# Nanobody substitutions against a bacterial CENP-V/GFA domain-containing protein

Target sequence: MFNAECHCGNVKLAAKEPPPSLTSCDCSICNRMGALWAYYLSESVEIETSHTNFASYSWGEKSIDFHHCTNCGCVTHYTSIQENGDRLTAINARMASPADIDSIPVRRFDGAVSWKYLDDTNA

Starting nanobody, the binder (numbered sequentially along the chain): QVQLVESGGALVQPGGSLRLSCAASGFTSSHYYMRWYRQAPGKEREWVAGMSSGGGSTSYEDSVKGRFTISRDDARNTVYLQMNSLKPEDTAVYYCNVIDARVYWGQGTQVTVSS

Predicted starting complex, target first:
């Protein structure tokens, strides 16, 4: 079980299993948010909100929606629709307890240029 | 380019066994949570089994527990699904899956359990 929530608790997310790694993406928007992404198919993530207390920001082709709590401002997750219609949810693992994520390795992802993980290049 | 290629699907009798393979290229499969899904005709795709990065933990959908085993061969960059005690309900196209900033699927391999 992997649980995350914004600081005020209005947006809560749960996934069945913790991620094998966290993604640190260096593209301009991800870098500014300081997020660590945990990736899931959207149907495997449960999201609860106390009210209609989050909003979205779309970037690029508008295939990616970043969601934040409108009360505390935390970026909790993003959603995207793949070309084949699959829906992806990336949970911002910074919304999880530090104790829950401190043993999960962080992998660097070049989202600005190559769209590849640095530890997969030149393999 | 990331690529997943499934193989090993066949027609088998109830009670039989098959081993499916998922050959990965363009990435190191042990860095990822490797998953098997299946889709029967007229049904939605369902998760079957998963294996953590490094292979430390495995998980299974309830209907396949004790009958299916996921495993990996890191030297061949390949993940397997051993399927025992097959039932007609297991008839489906089986897909290998990896998720990172994008979702990757293989082409699928057909498993048919019929007498």

All structures and binding outcomes here are computed, and none has been checked by experiment.

## Trial 1

Briefly: what does D100E in the binder do to binding?

Prediction: It greatly impairs it relative to the reference, the best design so far, which for now remains the starting nanobody.

In CDR3, D100 rests against target Y117. Glutamate keeps the charge and adds a methylene group, yet the variant cannot be placed reliably on the target. Charge alone is evidently insufficient, and the longer side chain may fit poorly.

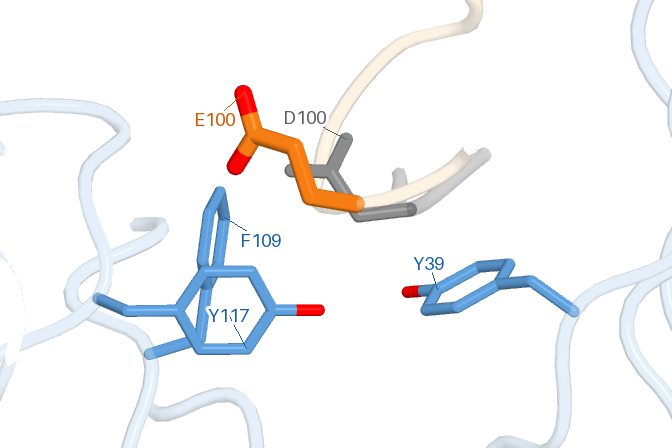
D100E overlaid on the earlier design's pose, with the old side chain gray, the new one orange and target Y39, F109 and Y117 blue. Each close-up shows one of several predicted models, with close polar atoms joined by dashes; the text follows the consensus of the predictions, so the two can differ.

## Trial 2

Evaluate the effect of Y32L on the binder's affinity for the target.

Prediction: Affinity increases, and the variant becomes the reference.

Y32, in CDR1, hydrogen-bonds to target R107 and D120 and lies against target Y117. Leucine makes no lasting contact, and binder Y33 loses its packing with target E17. However, binder S29 takes over the bonds to R107 and D120, and the backbone of binder A101 bonds to Y117. Removing the ring may let the neighboring loops settle more favorably.

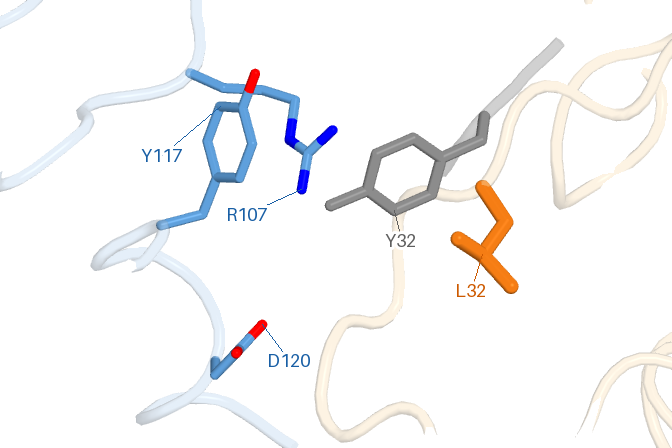
Y32L with target R107, Y117 and D120.

## Trial 3

For the variant carrying T28I and D100S, indicate the direction of any change in binding.

Prediction: Downward, so neither substitution is kept.

In CDR1, T28 grazes target D120, while I28 grazes target T121 instead. In CDR3, serine preserves the contact that D100 makes with target Y117, and binder W47 gains a hydrogen bond to target E17. These contacts do not explain the decline, and the two substitutions cannot be judged separately.

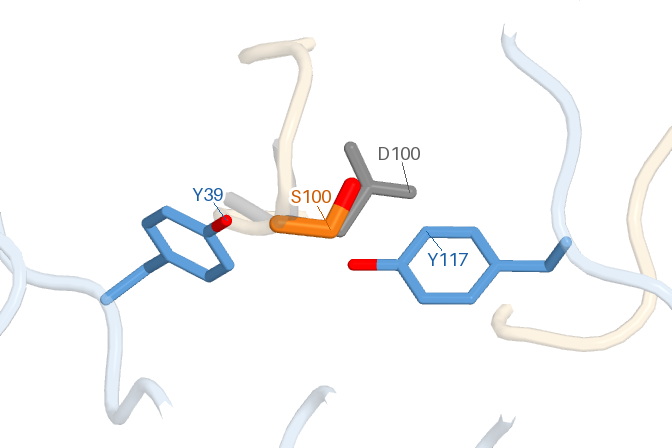
D100S with target Y39 and Y117.

## Trial 4

Briefly: how does I99P affect binding?

Prediction: It severely impairs it, and the reference keeps I99.

This CDR3 isoleucine sits against target Y39, Y40 and L41, a largely hydrophobic stretch of strand. With proline, no dependable binding pose emerges. Proline has less reach, restricts the backbone and lacks an amide hydrogen, so it may disrupt both the packing and the shape of the loop.

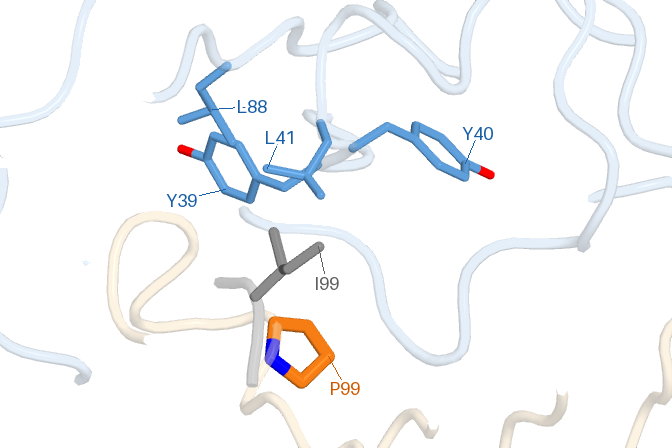
I99P overlaid on the earlier design's pose, with target Y39, Y40, L41 and L88.

## Trial 5

Evaluate the effect of V103D on affinity.

Prediction: Affinity decreases sharply, and the substitution is dropped.

V103, also in CDR3, nestles among target L41, Q82 and L88. The aspartate variant has no well-defined position on the target. A carboxylate here would have to shed water beside two leucines and would lie near the like-charged target D86, either of which could account for the loss.

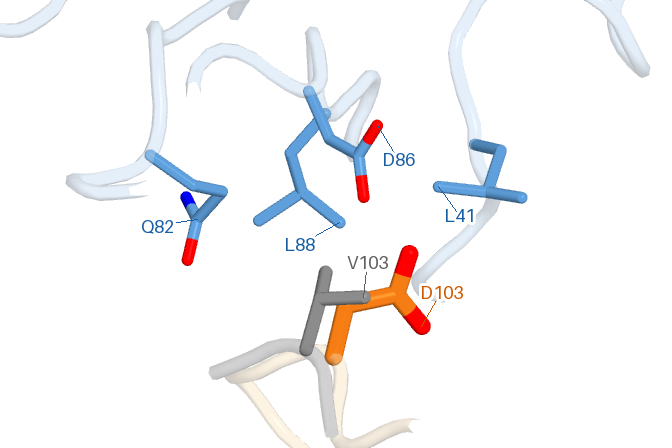
V103D overlaid on the earlier design's pose, with target L41, Q82, D86 and L88.

## Trial 6

For the variant carrying R35F and S59N, which way, if any, does binding move?

Prediction: Steeply downward, leaving the reference unchanged.

R35 in CDR1 forms a salt bridge with target E17, which S59 in CDR2 only brushes. The variant yields no trustworthy complex. Phenylalanine cannot form that bridge, making its loss a plausible cause, although S59N may also contribute.

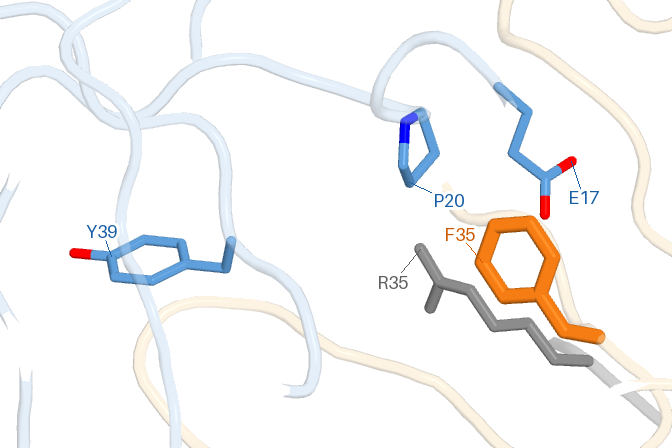
R35F with target E17, P20 and Y39.

## Trial 7

Briefly: what does R35E do to binding?

Prediction: It greatly impairs it, so R35 stays.

Glutamate replaces the positive partner of target E17 with a negative charge, and again the binder finds no reliable pose. This substitution comes alone, so position 35 clearly matters in the model. Both replacements tried here remove the positive charge, which suggests that the salt bridge helps anchor the binder.

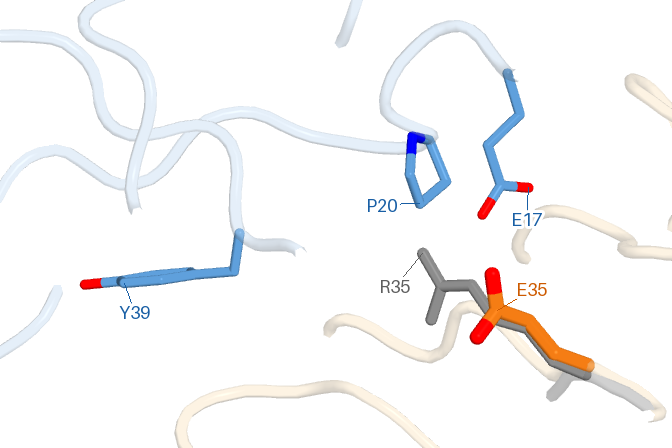
R35E overlaid on the earlier design's pose, with target E17, P20 and Y39.

## Trial 8

Evaluate the effect of S30I on affinity.

Prediction: There is no discernible effect, and the reference keeps S30.

This CDR1 serine only skims target D120, and isoleucine makes no persistent contact. Elsewhere, binder A101 gains packing with target Y117, while binder S29 loses its hydrogen bond to D120. Position 30 seems to lie at the rim, where a hydrophobic side chain has little to cover.

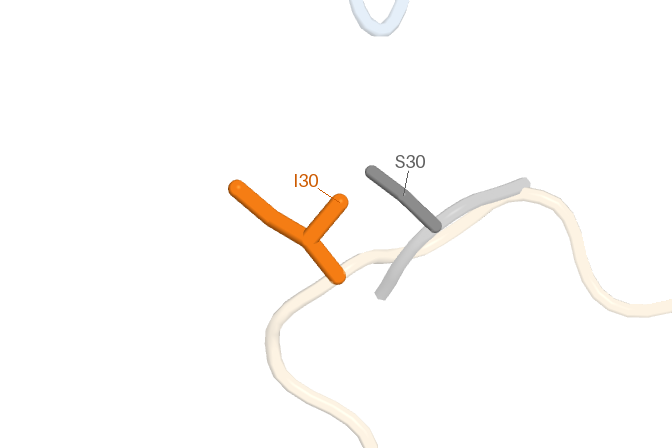
S30I, with no target residue close enough to be drawn.

## Trial 9

For the A101L variant, indicate the direction of any change in binding.

Prediction: Upward, and A101L joins Y32L in the reference.

A101 in CDR3 touches target Y39 and F109 and bonds through its backbone to target Y117. Leucine no longer shows that bond, but lies against Y39, F109, W115 and Y117 together. Binder R102 loses contact with W115, while binder R35 gains packing with target E17. The larger nonpolar side chain probably fills an aromatic hollow that alanine leaves partly empty.

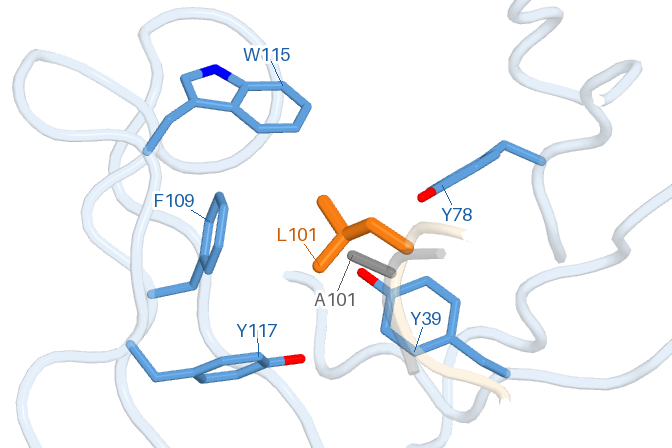
A101L with target Y39, Y78, F109, W115 and Y117.

## Trial 10

Briefly: how does V103A affect binding?

Prediction: It impairs it, and valine is retained.

Alanine keeps the backbone hydrogen bond to target Q82 but gives up valine's packing with target L41, Q82 and L88. Binder Y33 also loses its hydrogen bond to target E17. Together with V103D, this suggests that the site needs nonpolar bulk as well as the backbone bond.

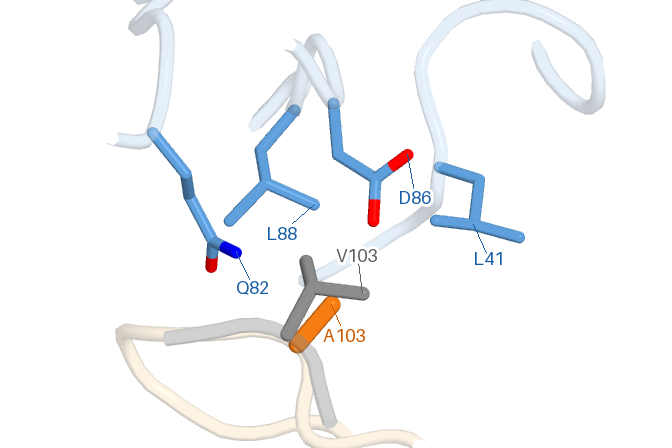
V103A with target L41, Q82, D86 and L88.

## Trial 11

Evaluate the combined effect of H31N and V103I on affinity.

Prediction: Affinity increases, and both substitutions enter the reference.

In CDR1, H31 leans on target R107 and D119. Asparagine stays against R107 and hydrogen-bonds to D119, as its amide is well suited to do. I103 keeps valine's contacts with target L41, Q82 and L88, including the backbone bond to Q82, and may fill the space more fully. Neither substitution is tested alone, so the gain belongs to the pair.

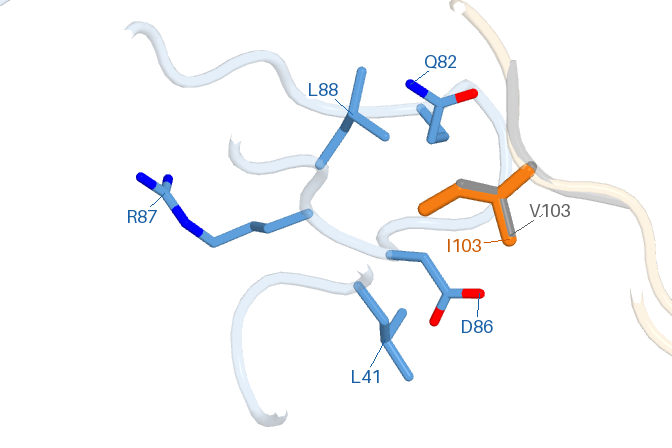
V103I with target L41, Q82, D86, R87 and L88.

## Trial 12

For the I99M variant, which way, if any, does binding move?

Prediction: Upward, and M99 is carried forward.

In the current reference, I99 contacts target Y39 and Y40. Methionine keeps both and also reaches target L41 and L88, probably because its longer, unbranched chain can follow this hydrophobic surface. Binder S29 gains a hydrogen bond to target D119, and binder framework residue R45 gains packing with target L41 and a backbone hydrogen bond with target E43.

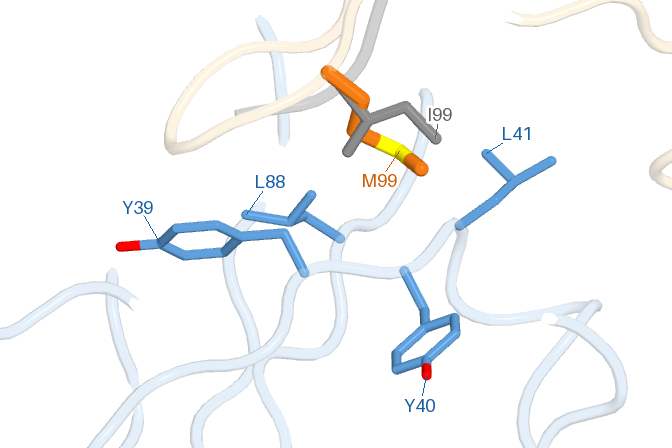
I99M with target Y39, Y40, L41 and L88.

## Trial 13

Briefly: what does S30D do to binding?

Prediction: It has essentially no effect, and is not adopted.

S30 now makes only glancing contact with target D119. Aspartate forms a hydrogen bond to target T121, but binder S29 loses its bond to D119. The exchange appears to be about even, again consistent with a tolerant position at the rim.

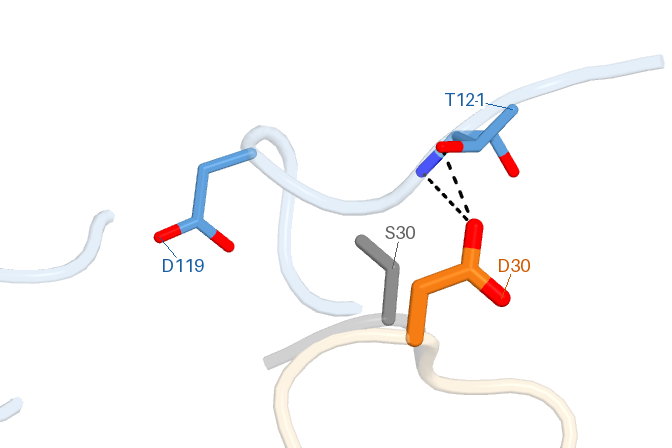
S30D with target D119 and T121.

## Trial 14

Evaluate the effect of D100Y on affinity.

Prediction: Affinity decreases greatly, so D100 remains.

D100 now lies against target Y39 and Y117, whereas tyrosine keeps only Y117. Binder S29 switches its hydrogen bond from target D119 to D120, and binder S59 gains contact with target P18. Backbone hydrogen bonds disappear between binder R45 and target E43, and between binder L101 and target Q82. As with glutamate, a larger side chain may unseat CDR3, even though the surroundings are aromatic.

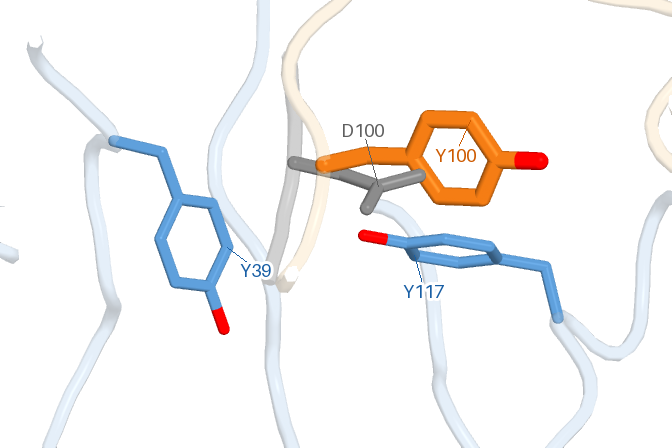
D100Y with target Y39 and Y117.

## Trial 15

For the variant carrying S30D and S52G, indicate the direction of any change in binding.

Prediction: There is no clear change, and the reference stands.

D30 again hydrogen-bonds to target T121 but sits near the like charge of target D120, and binder S29 loses its bonds to target R107 and D119. Position 52, in CDR2, has no stable target contact as serine or glycine. Since S30D alone is also about neutral, S52G seems to matter little.

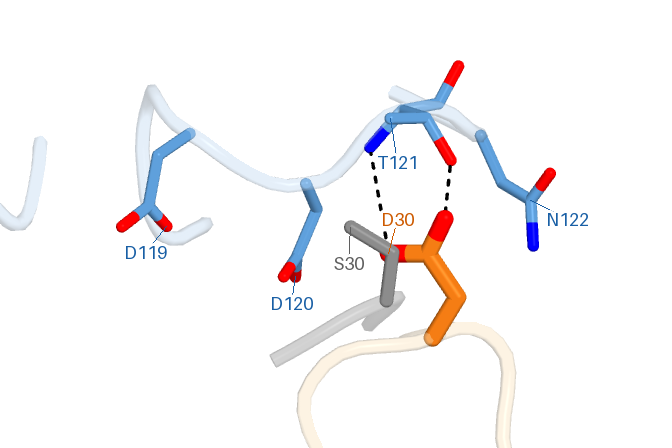
S30D with target D119, D120, T121 and N122.

## Trial 16

Briefly: what do S59T and I103F together do to binding?

Prediction: They impair it, and neither is kept.

T59 settles against target P18, which serine only brushes. F103 retains contact with target Q82 and L88 and adds Y40, L41 and D86, but loses the backbone bond to Q82. Binder E61 gains a salt bridge with target K16, while hydrogen bonds are lost from binder S29 to target R107 and D119, and from binder R45 to target E43. The ring may be too bulky and shift the binder, though its effect cannot be separated from that of S59T.

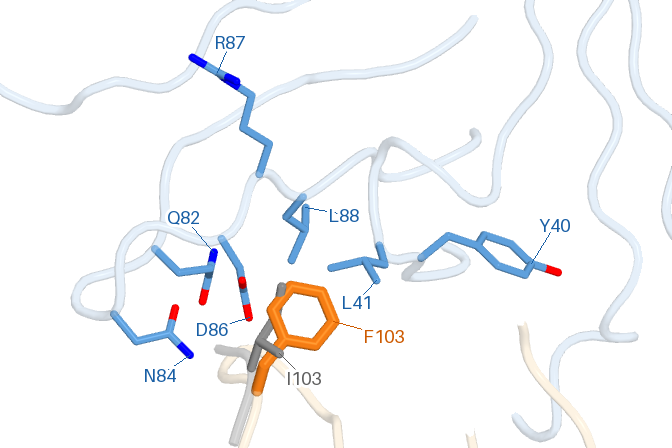
I103F with target Y40, L41, Q82, N84, D86, R87 and L88.

## What the target wants from a binder

The best design comes from trial 12 and carries H31N, Y32L, I99M, A101L and V103I. Its interface is modelled with confidence, and it is predicted to bind far better than the starting nanobody.

Final sequence: QVQLVESGGALVQPGGSLRLSCAASGFTSSNLYMRWYRQAPGKEREWVAGMSSGGGSTSYEDSVKGRFTISRDDARNTVYLQMNSLKPEDTAVYYCNVMDLRIYWGQGTQVTVSS

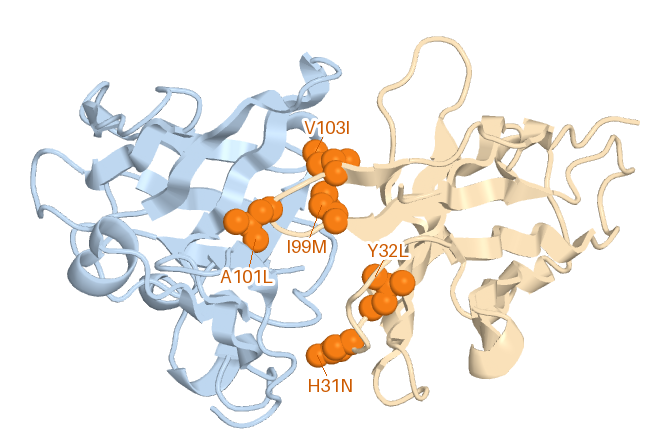
The whole final complex, with the target pale blue, the binder pale orange and side chains that differ from the start as orange spheres.

The predictions favor nonpolar CDR3 side chains sized to their sites. Binder M99 spans target Y39, Y40, L41 and L88, and binder L101 occupies the aromatic cluster of target Y39, F109, W115 and Y117. Binder position 103 suits valine or isoleucine beside target Q82 and L88, with its backbone bonded to Q82. Aspartate is the best residue tried at binder position 100.

Around this core, the models favor a positive residue at binder position 35, paired with target E17. Leucine is preferred to tyrosine at binder position 32, apparently letting binder S29 reach target R107 and the nearby aspartates. The framework contributes too: binder R45 forms salt bridges with target E43 and D86, and binder W105 contacts target L41 and hydrogen-bonds to D86. Binder positions 30 and 52 appear tolerant but offer no predicted gain.

In the binder, the predictions argue against proline at 99, larger side chains at 100, alanine or a negative charge at 103 (and possibly an aromatic ring), and removing the positive charge at 35.